# Side-chain swaps in a nanobody designed against RelE

The starting design is a 118-residue nanobody (VHH) with no well-defined position on its target, the bacterial addiction module toxin RelE. All structures and effects on binding described here are computed rather than measured, and they may be mistaken.

Target sequence: MYQIRYRSSAAKMLQRMPNNIAKTVVRKINQLAENPYAPNNNVTRLTGERGYRLRVGDWRVLYEIHDDTVIIEIVKIGPRGGVYR

Starting design: QVQLVESGGGLVQPGGSLRLSCVASGFTSNSYIANWFRQAPGKEREFVAGVNGKTGKLYYADSVKGRFTVSRDDAKNTVYLQMNSLKPEDTGVYYCKRTFLSIPRYLWGQGTQVTVSS

In silico complex, binder last:
Amino acid sequence: MYQIRYRSSAAKMLQRMPNNIAKTVVRKINQLAENPYAPNNNVTRLTGERGYRLRVGDWRVLYEIHDDTVIIEIVKIGPRGGVYR
Amino acid sequence: QVQLVESGGGLVQPGGSLRLSCVASGFTSNSYIANWFRQAPGKEREFVAGVNGKTGKLYYADSVKGRFTVSRDDAKNTVYLQMNSLKPEDTGVYYCKRTFLSIPRYLWGQGTQVTVSS
């Protein structure tokens, strides 16, 4: 499986969100690790070769896939519209 | 040198079949993820099908479910894509990508052309 790594900003956001929502977000992120390229209706590819967005309810997860190190890097987590700031 | 080489592409009539092969040189491991992608002219590359070699789990794009099958022969370090009931929409260059989980590395093949036309 790919290893999941969080940037500090994403980890801090997880600490601030309600526990039930954070658990769901983490579970959906971990599901990416088995094959991050597999079909997923909640994933949108962003511009560039590595950038992706995962939708979890009203929350958005920005992540990158690093095939050279077999890492999924969680770049940012935020509410709809606010994740791009 | 480590390489992936796709083969098995060609010209086929609608409803026909092809089997693509993706051979990896220099590695013999089932600890990998193998994905097939395709790209039609003027379009972005899209996921087609894949396998997690460690878990055995298979993945298919909705557009190919029931028509395409991924299989593998780890003794030959080869992953196959069996393509049945081919449609003109399946036309494109098919690429294999292999990501090795035990030794962090990935490879792309150079691609093989599949053309579905009368």

Residues are numbered sequentially along each chain, without an antibody numbering scheme. Every swap is in the binder, and each variant is compared with the working design, the highest-ranked one so far.

## The binder's CDR loops

I33Q+K97W+Y106I ranks lower than the starting design. It puts a polar amide in CDR1, while CDR3 trades a positive charge for a bulky ring and a tyrosine for a branched aliphatic side chain. Neither design docks convincingly, so no contact explains the drop.

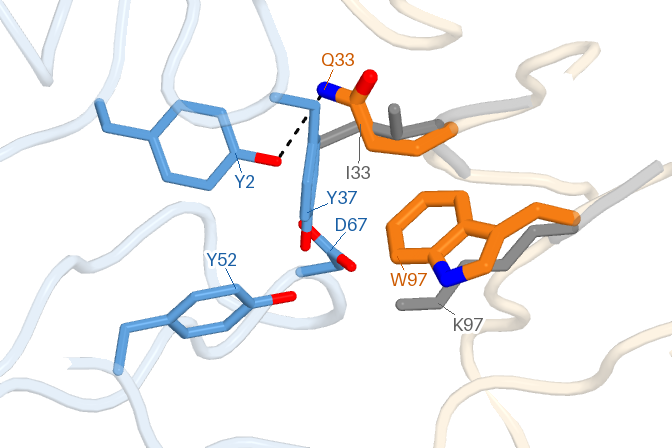
I33Q and K97W near target Y2, Y37, Y52 and D67, with the old binder laid onto the new pose, old side chains in gray, new ones in orange and target residues in blue. Each close-up shows one of several predicted models, with close polar atoms joined by dashes; only those that persist from model to model count as bonds in the text.

T99V leaves the ranking about where it is. Replacing a hydroxyl with a methyl makes this CDR3 position more hydrophobic without altering its shape, but the binder's placement remains uncertain. The starting design is kept.

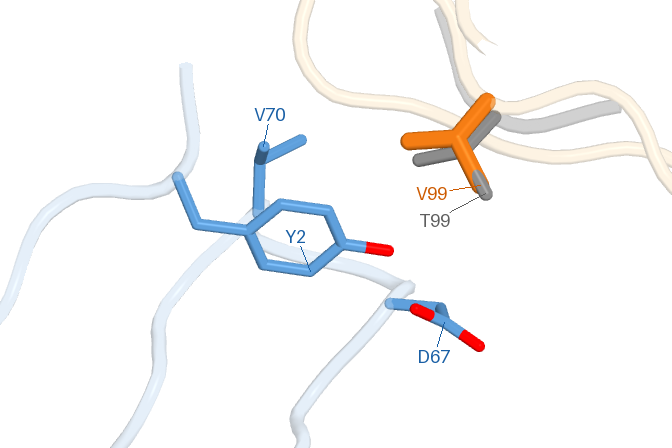
T99V beside target Y2, D67 and V70.

I33L+Y59F+L101I ranks higher and becomes the working design. The binder now has a defined pose. L33 in CDR1 rests against target N35, F59 in CDR2 lies across target E34, N35 and A38, and I101 in CDR3 makes no consistent contact. A flat ring plausibly suits this stretch, where a helix gives way to a loop, but no single swap can be credited.

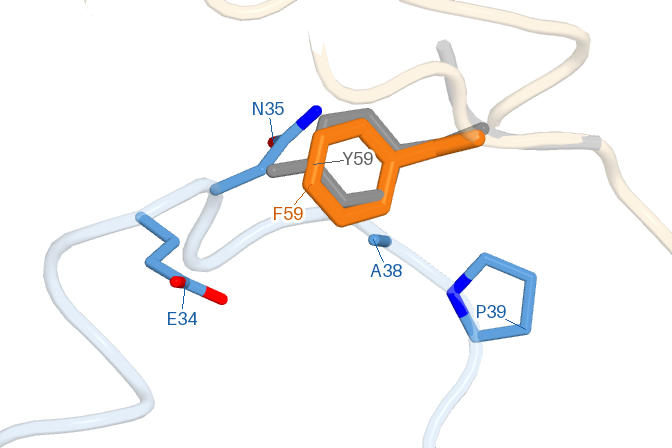
Y59F with target E34, N35, A38 and P39.

## The surface around target Y2 and E34–A38

With L33I+F59I+T99Y, the design ranks far lower. The pose dissolves, taking with it the contacts of L33 and F59. Isoleucine lacks the broad face of F59, and tyrosine may be too large for a position where threonine only grazes target V70. Either could contribute.

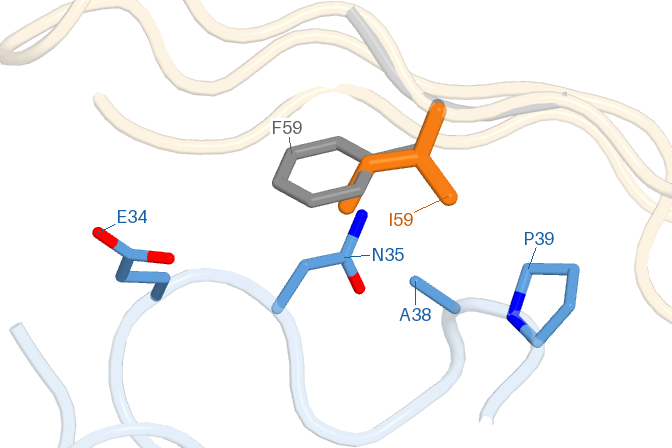
F59I near target E34, N35, A38 and P39, with the variant laid onto the earlier design's pose.

N52L+F59M+Y106S also ranks far lower and cannot be placed reliably. In the working design, N52 in CDR2 hydrogen-bonds to the backbone of target E34, which a leucine side chain cannot do. Y106 hydrogen-bonds to target Y2 and lies against Y2, Y37 and D67, a surface too wide for serine to cover. The F59 ring goes as well, so the causes are entangled.

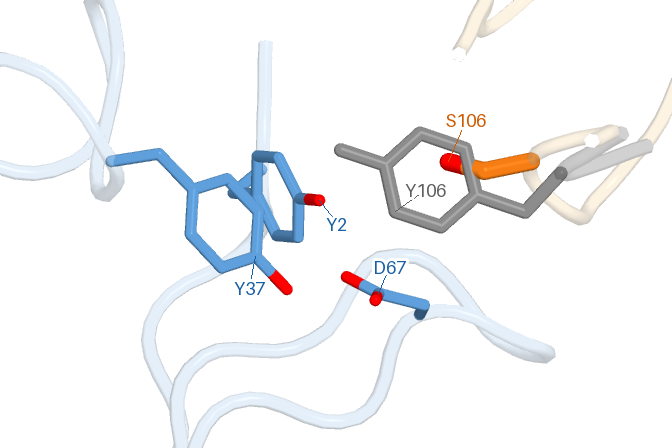
Y106S near target Y2, Y37 and D67, with the variant laid onto the earlier design's pose.

The variant Y32K+L33S+P104W ranks much lower, again without a settled pose. Y32 in CDR1 normally touches target M1 and hydrogen-bonds to the backbone of target Y2 and A33. L33 meets target N35, and P104 in CDR3 meets target V70. Shrinking L33 and exchanging both neighbors of the interface's hydrophobic residues M1 and V70 may disrupt the fit in several places at once.

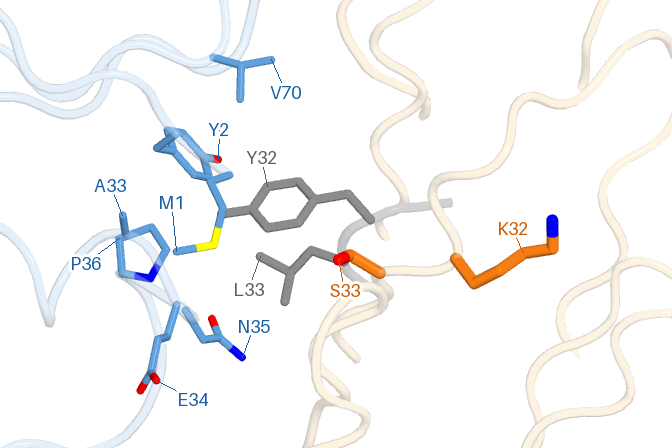
Y32K and L33S near target M1, Y2, A33–P36 and V70, with the variant laid onto the earlier design's pose.

L33I+F59Y+Y106G ranks about level with the working design and is not carried forward. I33 touches target Y2 as well as N35. Y59 keeps target N35 and A38 but leaves E34, and binder K57 loses its salt bridge to E34. G106 replaces the ring's contacts with a backbone-to-backbone hydrogen bond to target D67. Gains and losses may cancel. Since positions 33 and 59 are back to their starting residues, the pose does not strictly require L33 or F59.

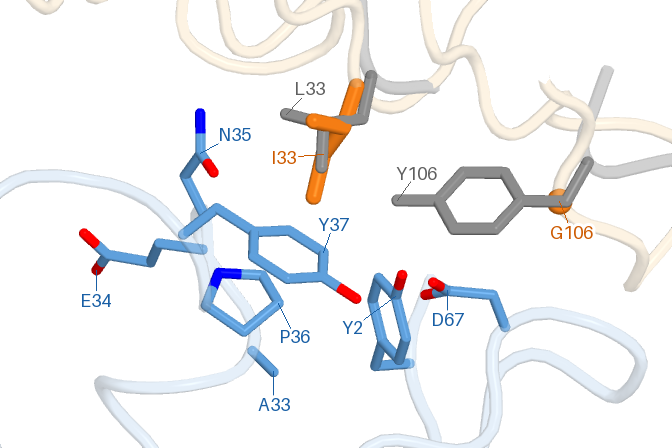
L33I and Y106G with target Y2, A33–Y37 and D67.

## CDR3 and the target's D67–V70 segment

P104R alone ranks higher and is adopted. Proline touches only target V70, whereas arginine lies along both T69 and V70 and hydrogen-bonds to the T69 backbone. Its length and hydrogen-bond donors appear to suit this loop, although it forms no salt bridge with the nearby aspartates.

The rest of the interface shifts too. Binder N52 settles against target E34, T55 gains a hydrogen bond to E34, and I101 reaches target M1, while Y32 gives up its contacts with M1 and the target backbone. Some of the benefit may come from this reseating.

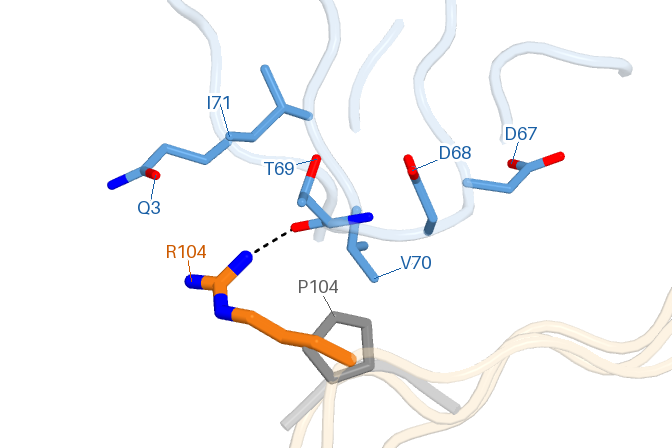
P104R with target Q3 and D67–I71.

Combining L33N+F59L+R104V gives a design that ranks far lower, with no dependable pose. Valine cannot make arginine's side-chain hydrogen bond to target T69. At the same time, a polar residue replaces L33 against target N35, and position 59 loses its ring. The share of each swap is unknown.

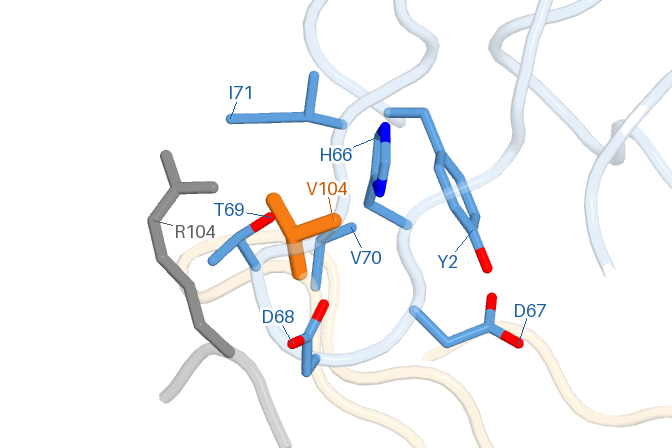
R104V near target Y2 and H66–I71, with the variant laid onto the earlier design's pose.

## Contacts with target M1 and E34–A38

L33V makes no real difference to the ranking. Valine touches target N35 just as leucine does, suggesting that a small aliphatic side chain is enough here. The working design retains leucine.

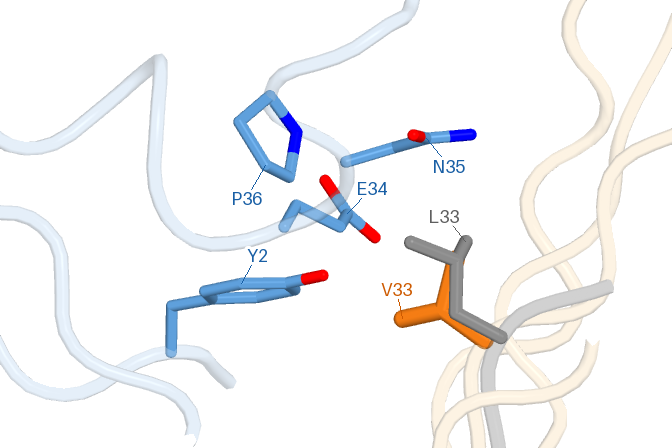
L33V with target Y2, E34, N35 and P36.

K57L+F59Y+K97R ranks far lower. In CDR2, L57 cannot form lysine's salt bridge and only brushes target E34, while Y59 keeps N35 and A38 but again misses E34. The N52 packing and the T55 hydrogen bond to E34 disappear too. In CDR3, R97 preserves the salt bridge to target D67 but leans on target Y37 instead of hydrogen-bonding to it. The broad retreat from E34 is a likely cause, though R97 may add to it.

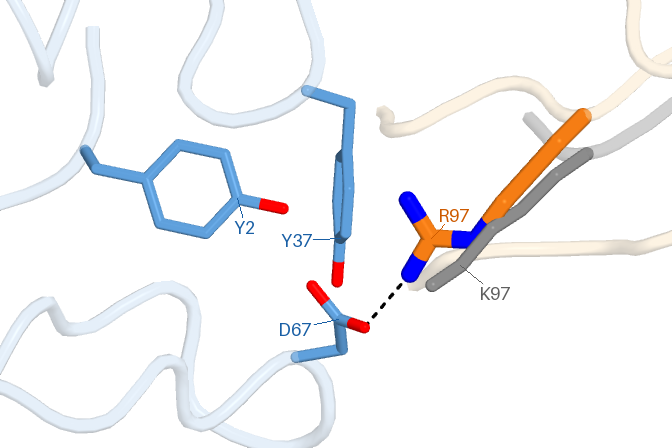
K97R with target Y2, Y37 and D67.

F59I on its own ranks far lower. The contacts with target E34, N35 and A38 vanish along with any clear pose. Hydrophobicity alone is therefore insufficient at this position, and the flat aromatic face probably matters. This fits the earlier variants, in which tyrosine can support a pose but those carrying isoleucine, methionine or leucine have none.

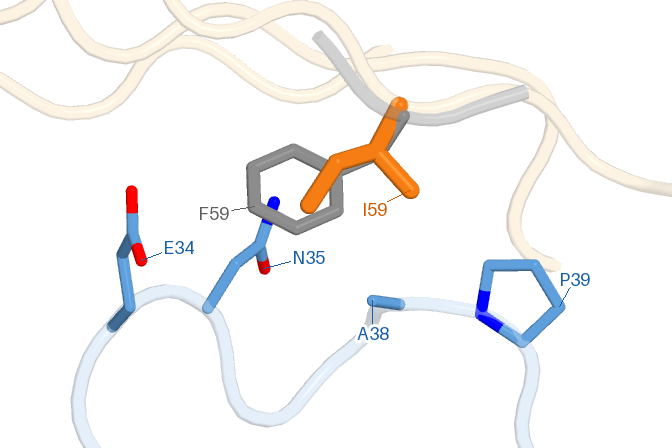
F59I with target E34, N35, A38 and P39.

For I101V, the ranking is essentially unchanged, and isoleucine stays. The shorter side chain still reaches target M1. Binder N52 and K57 no longer pack against target E34, and T55 loses its hydrogen bond there, so those particular contacts can evidently loosen without a clear penalty.

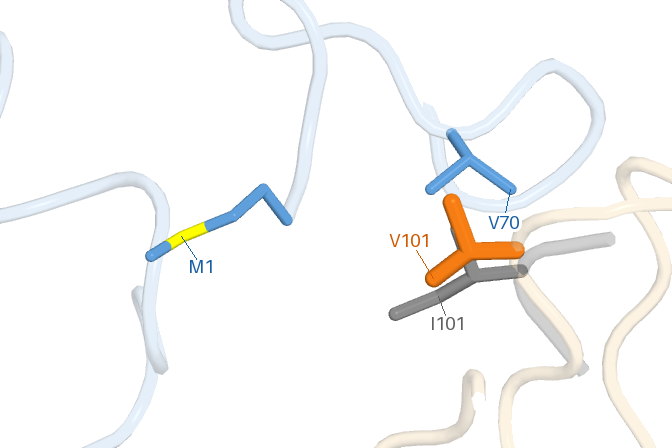
I101V with target M1 and V70.

## CDR3 beside target D67 and D68

F59A+R104L+Y106F ranks much lower and has no reliable placement. Alanine removes the ring at position 59, and leucine cannot reproduce the hydrogen bond from R104 to target T69. Y106, which by now lies against target D67 and D68, loses its hydroxyl. Given the result for F59I, the first swap could be enough, so little can be inferred about the others.

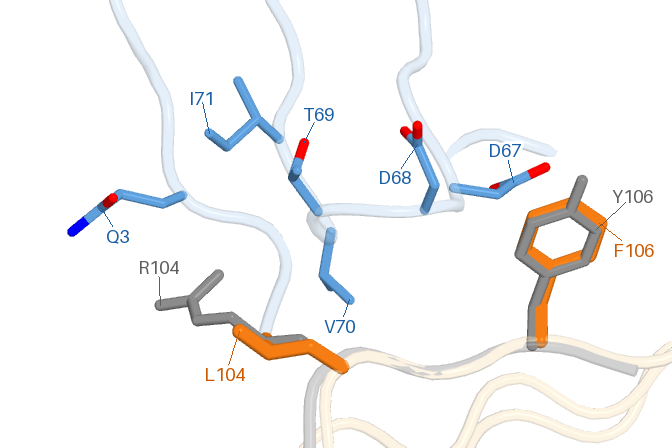
R104L and Y106F with target Q3 and D67–I71.

The single swap Y106W ranks lower. Tryptophan touches the same target residues as tyrosine, D67 and D68, so the contacts do not explain the decline. The larger ring reaches no new partner.

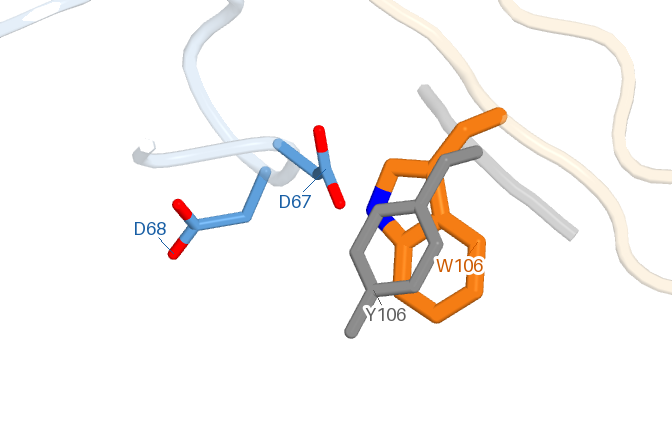
Y106W with target D67 and D68.

## CDR2 and the region around target E34

K57L by itself ranks lower. Lysine lies along target E34 and pairs with its carboxylate, whereas leucine hardly reaches it. N52 and F59 also lose their packing on E34, and T55 loses its hydrogen bond. A nonpolar side chain seems a poor neighbor for this acid. The drop is smaller than for K57L+F59Y+K97R, suggesting that the additional swaps there carry a cost.

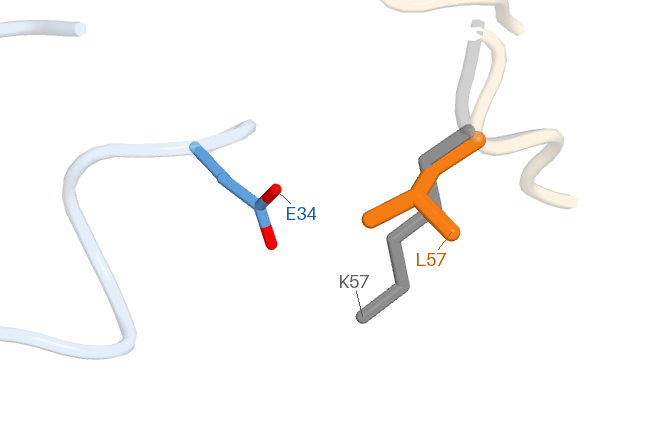
K57L with target E34.

L33V+K54E+T99V ranks far higher and takes over as the working design. V33 maintains the contact with target N35. In CDR2, K54 has no lasting partner, but E54 hydrogen-bonds to the backbone of target M1, where a carboxylate may suit the start of the chain. In CDR3, T99 touches target Y2 and V70, while V99 sits against D67 and V70.

L33V is neutral alone, which points toward K54E, T99V or the combination. The earlier T99V result says little, because that design had no defined pose. K57 loses its salt bridge here while still lying against target E34, so that ion pair is not essential to a high rank.

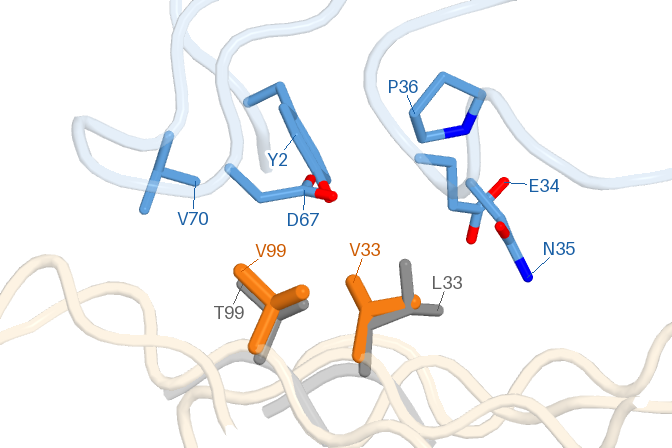
L33V and T99V with target Y2, E34, N35, P36, D67 and V70.

N52G+T55A+K57S ranks far lower. N52 and T55 each pack against and hydrogen-bond to target E34, through its backbone in the case of N52. G52 merely skims target E34 and N35, and A55 skims E34. S57 hydrogen-bonds to E34 through both backbone and side chain, but this apparently cannot make up for trimming the residues that enclose the glutamate.

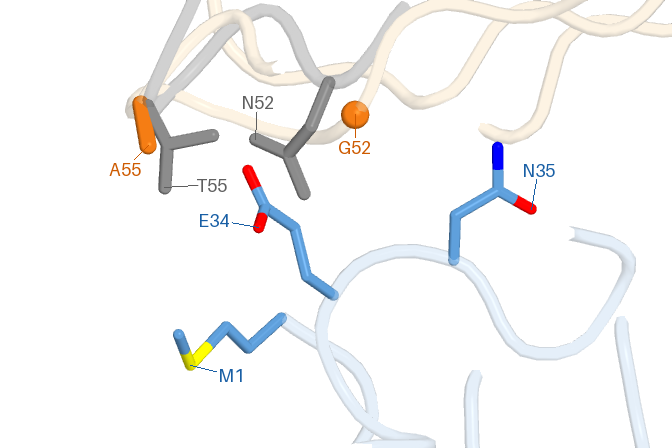
N52G and T55A with target M1, E34 and N35.

## The resulting interface

The best design overall carries I33V+K54E+Y59F+T99V+L101I+P104R. It ranks far higher than the starting design, and its interface is predicted with confidence.

Final design: QVQLVESGGGLVQPGGSLRLSCVASGFTSNSYVANWFRQAPGKEREFVAGVNGETGKLFYADSVKGRFTVSRDDAKNTVYLQMNSLKPEDTGVYYCKRVFISIRRYLWGQGTQVTVSS

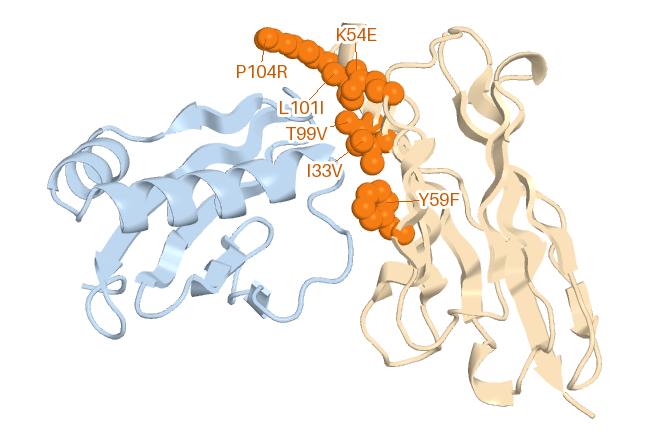
The whole final complex, with the target in pale blue, the binder in pale orange and side chains that differ from the start as orange spheres.

The predictions favor a binder that covers the target's E34–P39 stretch and D67–V70 segment while reaching M1. The clearest requirement is an aromatic ring at binder position 59, with phenylalanine spanning target E34, N35 and A38. Polar CDR2 side chains, N52, T55 and K57, surround target E34, and the acidic E54 meets the M1 backbone. A modest aliphatic residue at position 33 serves against target N35, which also hydrogen-bonds to the binder's own N35.

In CDR3, the predictions favor a long hydrogen-bond donor at 104, where arginine lies along target T69 and V70, although its backbone hydrogen bond is absent from the final model. K97 pairs with target D67 and hydrogen-bonds to Y37. Compact hydrophobic residues at 99 and 101 cover target D67, V70 and M1, and Y106 borders D67 and D68. The framework contributes as well, though no variant tests it: binder F37 and F47 lie against target Y37–P39, and binder E44 forms a salt bridge with target R45.

The changes expected to weaken binding, and so best avoided, are a non-aromatic residue at 59, leucine at 57, tryptophan at 106, and shortening the polar CDR2 side chains around target E34 together.